# Polar rims and a hydrophobic seam: fitting a nanobody to a PH domain-containing protein from Gordonia

## The site and the starting interface

The target is a PH domain-containing protein from Gordonia, and the binder is a nanobody. The site mixes chemistries that rarely suit the same side chain. Acidic residues sit near small polar ones, a strand edge offers backbone hydrogen-bonding groups, and a proline and a tryptophan form a hydrophobic patch. A binder has to satisfy the polar groups while still burying enough nonpolar surface. Structures and outcomes alike are computed here; nothing in this document has been measured at the bench.

Target sequence: MGNYSDLDRQEWIRGLSVHLADRADDAPWMTAVRIGDQSVTYGDLVDSLHGYRRVVDSHYMSVESAITAAVLHNIPSLAEMSPRDLARSMQEIVQWLGRDLGPIRSTLRSVV

Starting nanobody sequence: EVQLVESGGGLVQAGGSLRLSCVASGIISESDLLAWYRQPPGNERDWVATISKYNTNYADSVKGRFTVSRDNAKNTLYLQMNSLEPEDTATYYCWDNLRQIWGQGTLVTVSS

Backbone model:
């Protein structure tokens, strides 16, 4: 079983943020995430991410935390979940958003 | 400094309608994530509806009865409330996510 590091996840997450920005530029009205009857578009998700740009650039907030916060603000009913269920749901949402980037872990180690 | 001021609350009989307004003292960008929350007597503040540039979302309890909208030229957020029930009795607050500010609230009382 291959191992991965926090650096592999951080690089994958940075790639995700670029991917989301590209989707928002191309088709901002398209749904990025749907939970039941609630949803968020790529345009609205990325607009929320831009609100965290200063704190992320100064390293007070991780890119992953900013994506999490952006989703929560756009789908507030997610905050009604238990902390355990929310953490699992956010992991699934992040993987869904990055489904075209390939897996976070690989037996062929990515460049560091 | 931007301030939010709600109005339009009052006493209404069950089955009635009200339209709430939230006027901002400064410019509200189309990209701002704006929301309505409500606080029933003796309870915590609950999310009601959110409006963004490309989307709207509603809590299950109000879906089909309430409509959120905005008039960017007037820097105003609206909440149209139809088919009101006693359970809708609360102080209604508007929220600007970008600025992290609340309005003062407007009381809605729905009598049987």
């Amino acid at each position: 079983m291959g191992n991965y590091s926090d650096l592999d996840r951080q690089e994958w997450i940075r790639g995700l943020s670029v991917h989301l920005a590209d989707r928002a530029d191309d088709a901002p009205w398209m749904t990025a995430v749907r939970i039941g009857d609630q949803s968020v578009t790529y345009g609205d998700l990325v607009d929320s991410l831009h609100g965290y740009r200063r704190v992320v650039d100064s390293h007070y907030m991780s890119v992953e935390s900013a994506i999490t916060a952006a989703v929560l603000h756009n789908i507030p009913s997610l905050a009604e979940m238990s902390p355990r269920d929310l953490a699992r749901s956010m992991q699934e949402i992040v993987q869904w958003l990055g489904r075209d980037l390939g897996p976070i872990r690989s037996t062929l180690r990515s460049v560091v | 400094e931007v301030q939010l001021v709600e109005s339009g609350g009052g006493l209404v009989q069950a089955g009635g309608s009200l339209r709430l307004s939230c006027v901002a003292s400064g410019i509200i960008s189309e990209s701002d994530l704006l929301a309505w929350y409500r606080q029933p007597p003796g309870n915590e503040r609950d999310w009601v509806a959110t409006i963004s540039k490309y989307n709207t979302n509603y809590a299950d309890s109000v879906k089909g009865r309430f409509t959120v909208s905005r008039d960017n030229a007037k820097n105003t957020l609206y909440l149209q409330m139809n088919s009101l029930e006693p359970e809708d009795t609360a102080t209604y607050y508007c929220w600007d996510n970008l600025r992290q500010i609340w309005g003062q609230g407007t009381l809605v009382t729905v009598s049987s």

Numbering runs sequentially along each chain, so the nanobody positions do not follow an antibody numbering scheme.

In the starting model, CDR2 does most of the work. The binder's Ser52 hydrogen-bonds to the target's Asp44, and the backbones of Lys53 and Tyr54 bond to the same aspartate. Tyr54 also covers the target's Pro28, Trp29, Thr41 and Gly43, while Asn55 and Asn57 reach the strand at Ser39. From CDR1, Ser31 bonds to Asp47 and Leu33 lies against His73 and Asn74. CDR3 contributes Asn97, which bonds to His73. At the framework edge, binder Lys63 forms a salt bridge with target Asp37, and binder Asp60 sits uncomfortably close to that same acid.

## CDR1 and CDR2 facing Asp44, His73 and Ser39

The first variant is Lys53→His. If it is tested, it should come out far behind the running best, according to the prediction. In the parent, the Lys53 backbone hydrogen-bonds to target Asp44; with histidine, the model finds no dependable placement for the loop. A likely reason is charge: lysine is reliably positive beside the target's Asp44 and Asp47, and histidine is mostly neutral. The parent is unchanged.

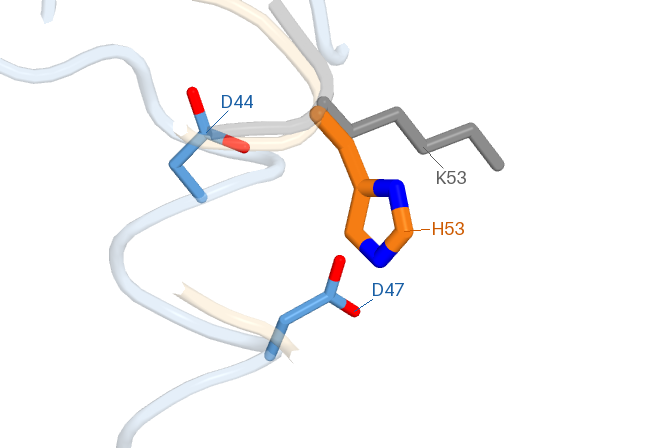
Lys53→His laid onto the earlier design's pose, with target residues Asp44 and Asp47. Throughout, dashed lines are the polar contacts of just the one model drawn; the description keeps to bonds found in a majority of the models.

Next comes Leu33→Arg, in CDR1. For this variant, the predicted strength of binding shrinks by a large margin. Leu33 rests against the target's His73 and Asn74, and the arginine replacement has no contact that can be trusted. The probable cause is that a long, charged side chain replaces a compact nonpolar one. The starting design stays the parent.

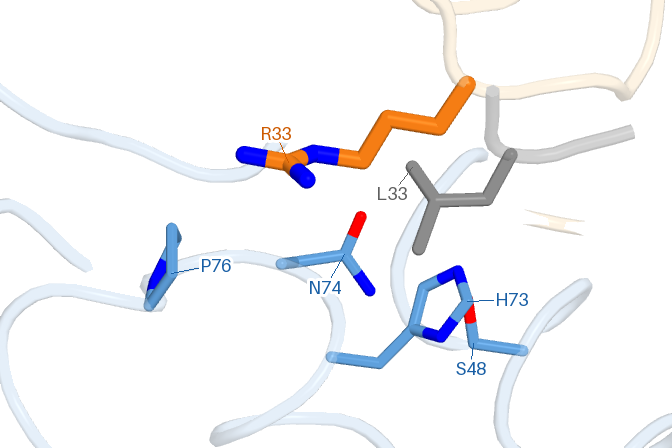
Leu33→Arg, with target residues Ser48, His73, Asn74 and Pro76.

Ser52→His changes the CDR2 residue whose side chain hydrogen-bonds to Asp44. What happens to predicted binding is that it goes down sharply. The small serine both bonds to and sits against that aspartate, whereas the histidine variant yields no reliable binding mode. Size is the simplest inference, since histidine is much bulkier than serine. The substitution is not kept.

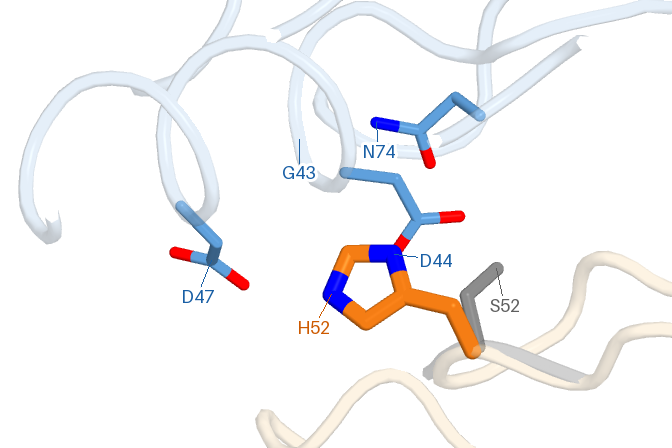
Ser52→His laid onto the earlier design's pose, with target residues Gly43, Asp44, Asp47 and Asn74.

Leu33→Thr returns to CDR1 with a smaller, uncharged side chain. For this variant, we'd expect binding to be much weaker than the parent's. The leucine's contact with His73 and Asn74 is again replaced by an uncertain arrangement. Threonine carries no charge, so charge alone cannot explain both failures at this position; loss of nonpolar surface plausibly fits both. Leu33 stays.

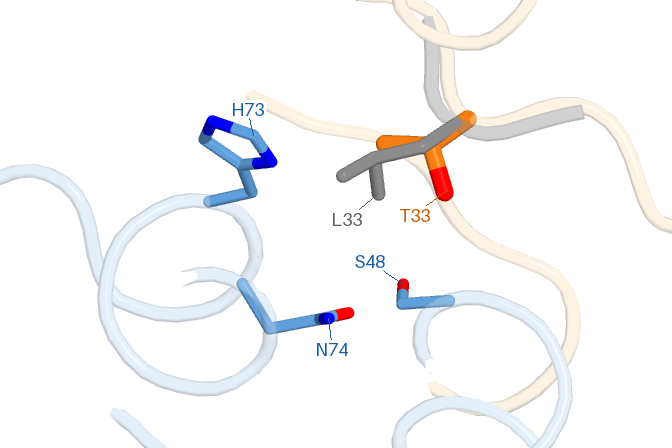
Leu33→Thr laid onto the earlier design's pose, with target residues Ser48, His73 and Asn74.

Asn55→Glu alters the CDR2 residue that reaches the target strand. Following this substitution, the target is predicted to be bound far worse than by the parent. The Asn55 side chain hydrogen-bonds to Ser39, to both its side chain and its backbone; glutamate gives no pose worth reading in detail. It exchanges a neutral amide for a negative charge near target Asp44, which probably hurts. Asparagine is retained.

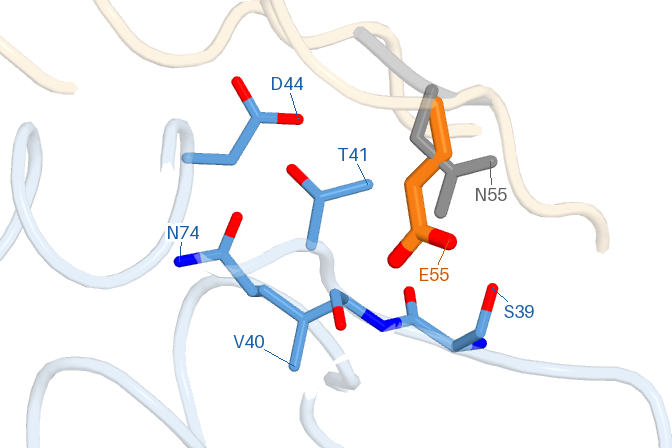
Asn55→Glu laid onto the earlier design's pose, with target residues Ser39, Val40, Thr41, Asp44 and Asn74.

Ser52→Arg puts a positive charge near Asp44 and Asp47, which looks attractive on paper. Its predicted effect on binding, judged against the parent, is a large reduction. Serine's bond to Asp44 is not replaced by anything the model holds with confidence. Arginine, like histidine, is far larger than serine, so crowding is a reasonable inference for both. Ser52 remains.

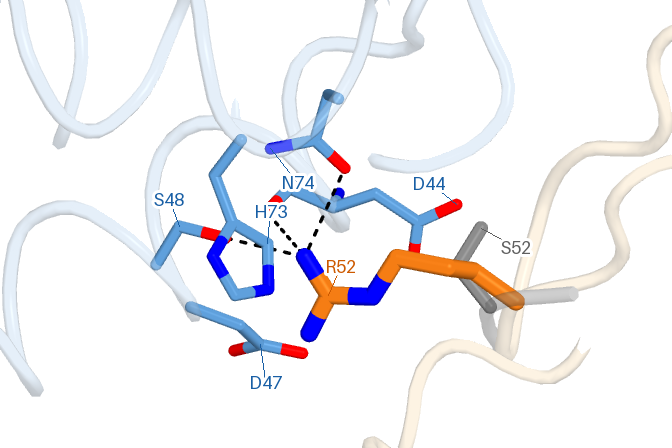
Ser52→Arg, with target residues Asp44, Asp47, Ser48, His73 and Asn74.

Asn55→His keeps a polar side chain at the strand-facing position. If it is tested, it should come out far behind the parent, by the same kind of prediction. The paired bonds to Ser39 give way to an ill-defined interface. Histidine lacks the added negative charge of glutamate, so the shared loss is the compact amide, which may be what Ser39 requires. The starting design is still the one to beat.

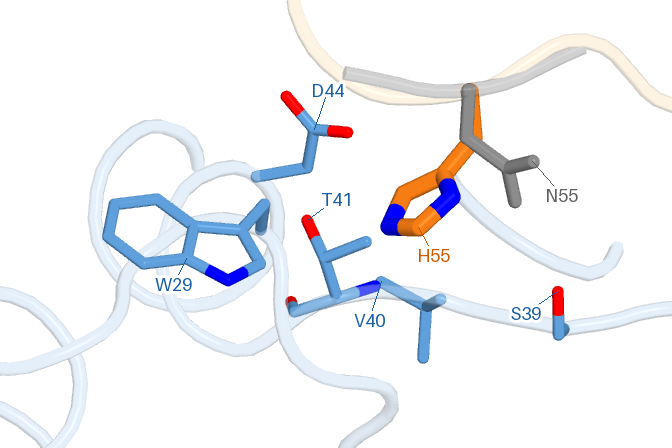
Asn55→His laid onto the earlier design's pose, with target residues Trp29, Ser39, Val40, Thr41 and Asp44.

## CDR3 at His73

Asn97→Ala moves to CDR3 and removes the side chain that hydrogen-bonds to target His73. For this variant, the predicted strength of binding grows. Ala97 still rests against His73, though the hydrogen bond is gone. Around it, binder Trp95 now meets His73 and binder Leu98 touches Gly51. The inference is that a small, nonpolar residue here lets its neighbors make more nonpolar contact, which outweighs one lost polar bond. The variant with Ala97 becomes the new parent.

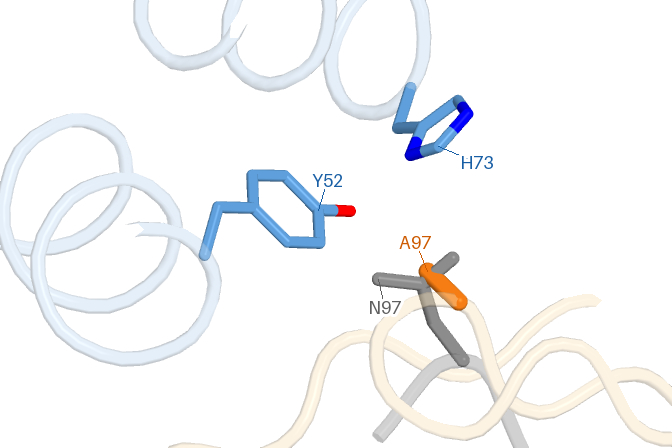
Asn97→Ala, with target residues Tyr52 and His73.

## CDR2 beside the Ala97 loop

Ser52→Arg is now tried with Ala97 in place. What happens to predicted binding is that it goes far down. This time the model does place the side chain: Arg52 hydrogen-bonds to the Asp44 backbone and to Ser48 and Asn74, and still lies against Asp44. In return, Ser31 loses its bond to Asp47 and Ala97 leaves His73. Those losses may contribute, but the contact list alone does not account for so large a drop. The Ala97 parent stands.

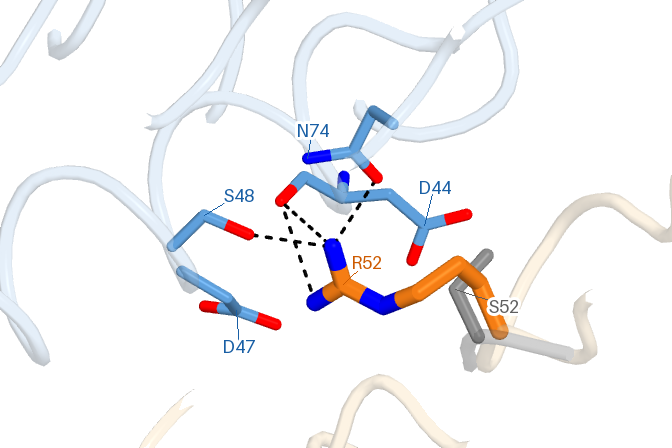
Ser52→Arg in the Ala97 background, with target residues Asp44, Asp47, Ser48 and Asn74.

Tyr54→Leu trims the largest CDR2 contact. For this variant, we'd expect binding to be much weaker than the parent's. Tyr54 spreads over Pro28, Trp29, Thr41, Gly43 and Asp44, and its backbone bonds to Asp44; the leucine version has no trustworthy placement. Leucine is nonpolar but smaller and has no aromatic ring, so it probably cannot cover the same patch. Tyr54 is kept.

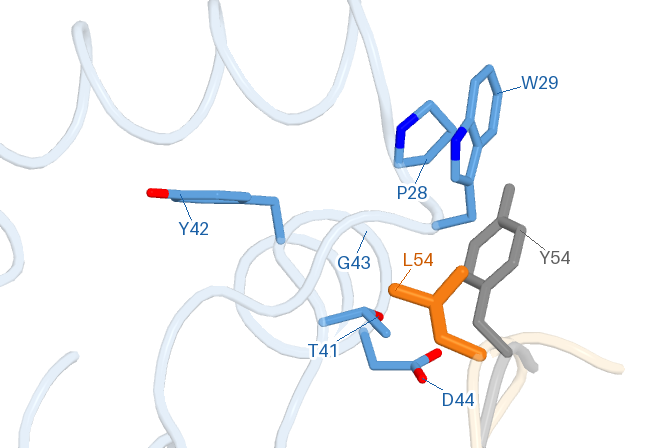
Tyr54→Leu laid onto the earlier design's pose, with target residues Pro28, Trp29, Thr41, Tyr42, Gly43 and Asp44.

Asn57→Lys brings a positive charge to the end of CDR2, in the neighborhood of target Asp37. Following it, the target is predicted to be bound far worse than by the parent. The Asn57 side chain sits against Gln38 and hydrogen-bonds to the backbones of Ser39 and Asn74. With lysine, the modelled interface is no longer well defined. A longer, charged side chain likely cannot stand in for the short amide, and the nearby acid does not rescue it. The parent is unchanged.

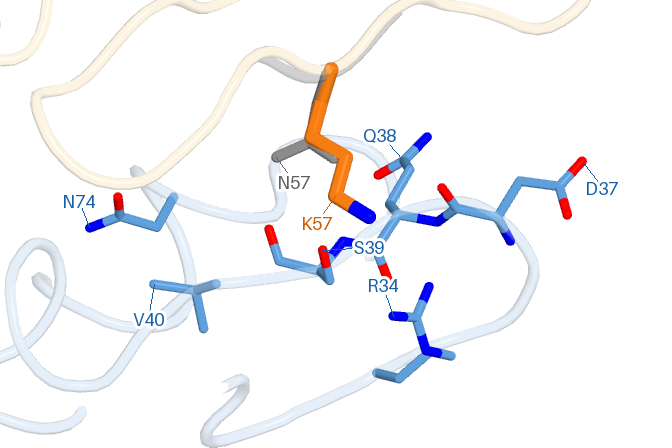
Asn57→Lys laid onto the earlier design's pose, with target residues Arg34, Asp37, Gln38, Ser39, Val40 and Asn74.

## The edge of CDR3 and the tip of CDR2

Gln100→Leu replaces a polar CDR3 residue at the margin of the interface. Its predicted effect on binding, judged against the parent, is a large reduction. Gln100 has only a glancing contact with His73, and the leucine variant gives no firm pose. So slight a contact does not explain so large a loss, and the reason stays open. Gln100 is retained.

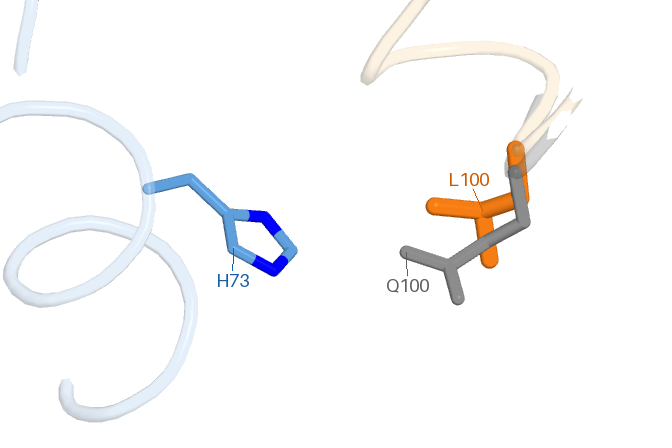
Gln100→Leu laid onto the earlier design's pose, with target residue His73.

Lys53→Tyr tests an aromatic side chain at the tip of CDR2. If it is tested, it should come out far behind the parent, as modelled. The backbone bond from position 53 to Asp44 can no longer be placed with any assurance. Tyrosine and histidine differ in size, but both give up lysine's full positive charge near Asp44 and Asp47, so the charge inference still holds. Lys53 stays.

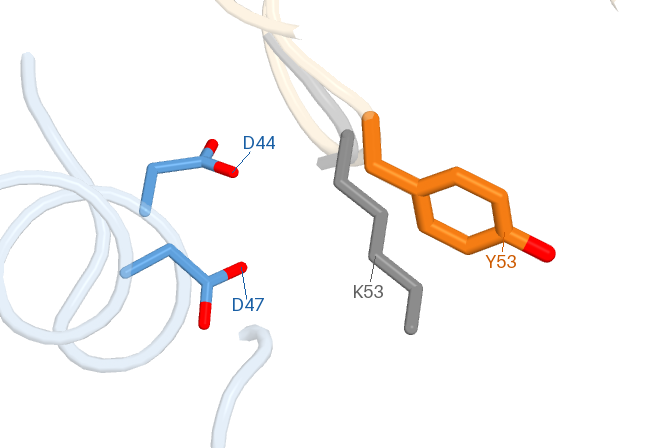
Lys53→Tyr laid onto the earlier design's pose, with target residues Asp44 and Asp47.

## CDR3 over Ser48, Gly51 and Tyr52

Leu98→Tyr enlarges a CDR3 side chain and adds a polar group. For this variant, the predicted strength of binding grows. Leu98 touches only Gly51 and Tyr52. Tyr98 keeps both contacts, adds Ser48, and hydrogen-bonds to that serine's side chain and backbone. Ser31 loses its hydrogen bond to Asp47 in the process. Tyrosine probably suits this spot because it offers an aromatic surface and a hydroxyl together. The design carrying Ala97 and Tyr98 becomes the parent.

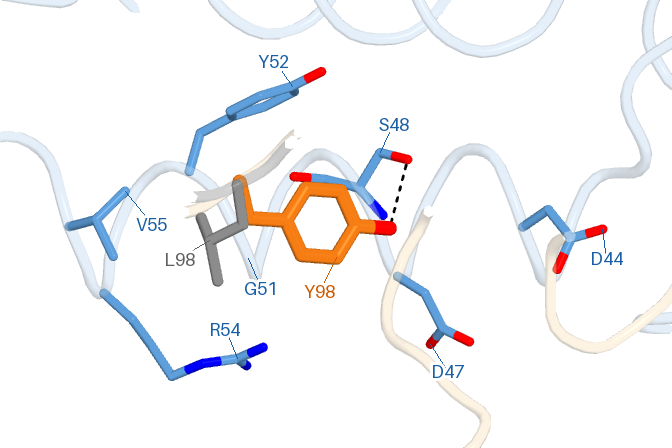
Leu98→Tyr, with target residues Asp44, Asp47, Ser48, Gly51, Tyr52, Arg54 and Val55.

Tyr98→Ser keeps a hydroxyl but discards the ring. What happens to predicted binding is that it goes down, plainly though not drastically. Ser98 has no lasting contact with the target, so the bonds to Ser48 and the coverage of Gly51 and Tyr52 all vanish. Binder Ser31 also leaves Asp47, and the Asn55 backbone loses its bond to Asp44. Serine is probably too short to reach. Tyr98 stays.

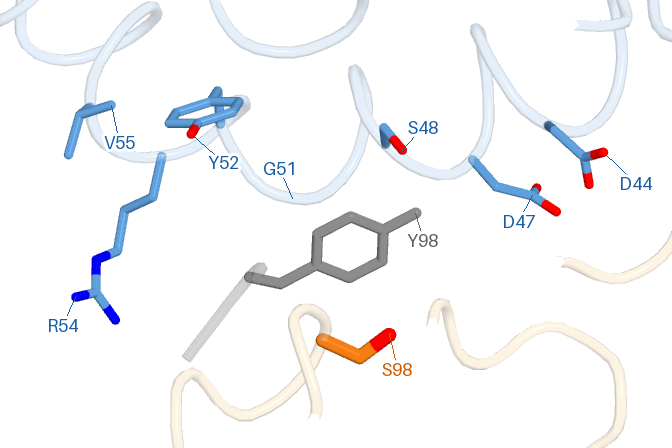
Tyr98→Ser, with target residues Asp44, Asp47, Ser48, Gly51, Tyr52, Arg54 and Val55.

## The strand contact, CDR1 and the outer side of CDR3

Asn55→Thr revisits the residue facing Ser39. For this variant, we'd expect binding to be much weaker than the parent's. The model keeps the backbone bond to Asp44 and adds one from the threonine side chain to the same acid, but both side-chain bonds to Ser39 disappear. Another bond to Asp44 seems a poor substitute for the strand contact, which again points to the amide. Asn55 remains.

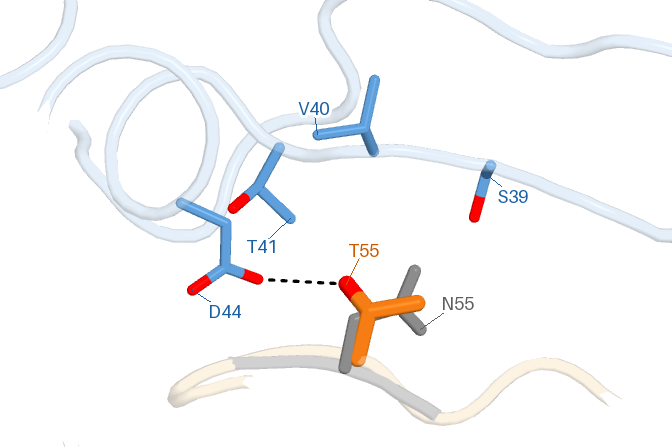
Asn55→Thr, with target residues Ser39, Val40, Thr41 and Asp44.

Arg99→Thr removes a positive charge from CDR3. Following it, the target is predicted to be bound about as well as by the parent. Arginine and threonine both lie against target Val55, and no other contact is listed for either. The charge apparently earns little against a nonpolar neighbor. With no clear gain, the parent keeps Arg99.

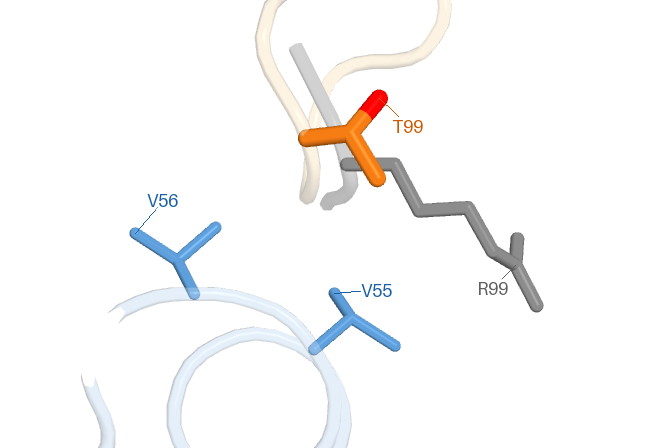
Arg99→Thr, with target residues Val55 and Val56.

Leu33→Arg is tried again, now alongside Ala97 and Tyr98. Its predicted effect on binding, judged against the parent, is a large reduction. Leucine's contact with His73 and Asn74 once more dissolves into an unsettled model. The altered CDR3 does not make arginine tolerable, which supports the view that this spot wants a nonpolar side chain. Leu33 is kept.

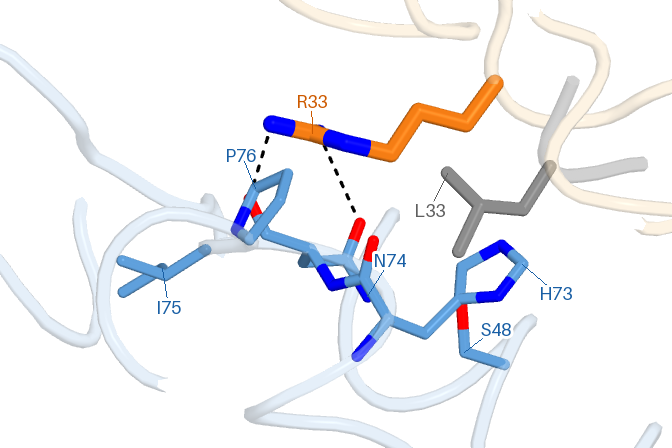
Leu33→Arg in the Ala97 and Tyr98 background, with target residues Ser48, His73, Asn74, Ile75 and Pro76.

Tyr98→Thr offers a hydroxyl with slightly more bulk than serine. If it is tested, it should come out behind the parent, again by a plain predicted margin. Thr98 makes no durable contact with the target. Binder Trp47 picks up Ser77, but Ser31 leaves Asp47, Trp95 leaves His73, and the Asn55 backbone loses Asp44. As with serine, the side chain is probably too small to replace tyrosine. The parent is not displaced.

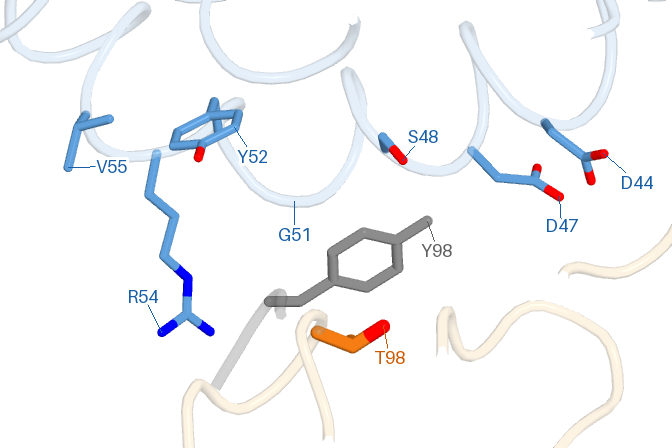
Tyr98→Thr, with target residues Asp44, Asp47, Ser48, Gly51, Tyr52, Arg54 and Val55.

## What this target wants from a binder

The best design overall is the parent carrying Asn97→Ala + Leu98→Tyr, predicted to bind far better than the starting nanobody.

Final nanobody sequence: EVQLVESGGGLVQAGGSLRLSCVASGIISESDLLAWYRQPPGNERDWVATISKYNTNYADSVKGRFTVSRDNAKNTLYLQMNSLEPEDTATYYCWDAYRQIWGQGTLVTVSS

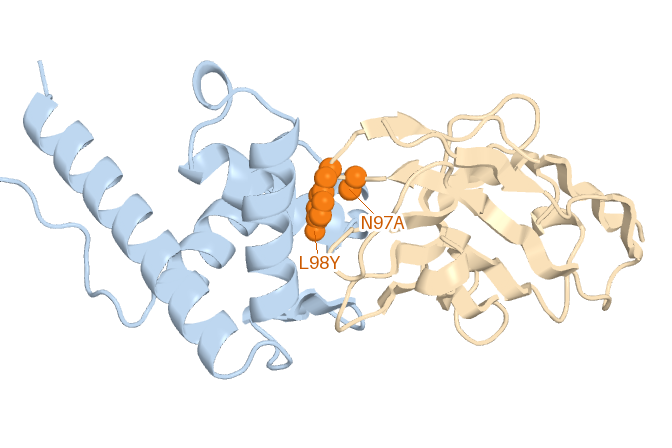
The whole final complex, with the target in pale blue, the binder in pale orange, and the side chains that differ from the start shown as orange spheres.

The predictions favor a CDR2 that stays close to its original form. Position 52 wants a small polar residue beside target Asp44; histidine and arginine both fare badly, even when arginine finds new hydrogen bonds. Position 53 favors lysine over histidine or tyrosine, probably for its charge near Asp44 and Asp47. Position 54 favors a broad aromatic side chain over Pro28 and Trp29, although leucine is the only alternative tried. Position 55 wants asparagine for Ser39, since glutamate, histidine and threonine all lose heavily. Asparagine also looks best at position 57, on the evidence of lysine alone.

In CDR1, position 33 calls for a nonpolar side chain against His73 and Asn74, and both arginine and threonine are poor choices. In CDR3, the predictions favor a small nonpolar residue at position 97 and tyrosine at 98, where it can cover Gly51 and Tyr52 while bonding to Ser48. Leucine, serine and threonine all rank lower at 98. The benefit of Tyr98 is seen only with Ala97 present, so the two may depend on each other. Position 99 tolerates either arginine or threonine, which makes it a reasonable place to adjust other properties. Gln100 is best left alone, though the contacts do not say why.

The main thing to avoid is judging a substitution by its charge or hydrogen bonds in isolation. Arginine near the acids at position 52 looks sensible and is predicted to fail, while giving up a hydrogen bond at position 97 is predicted to help. One question remains untested: binder Asp60 still sits near target Asp37, a pairing of like charges that a neutral residue might relieve, provided the neighboring salt bridge from Lys63 survives.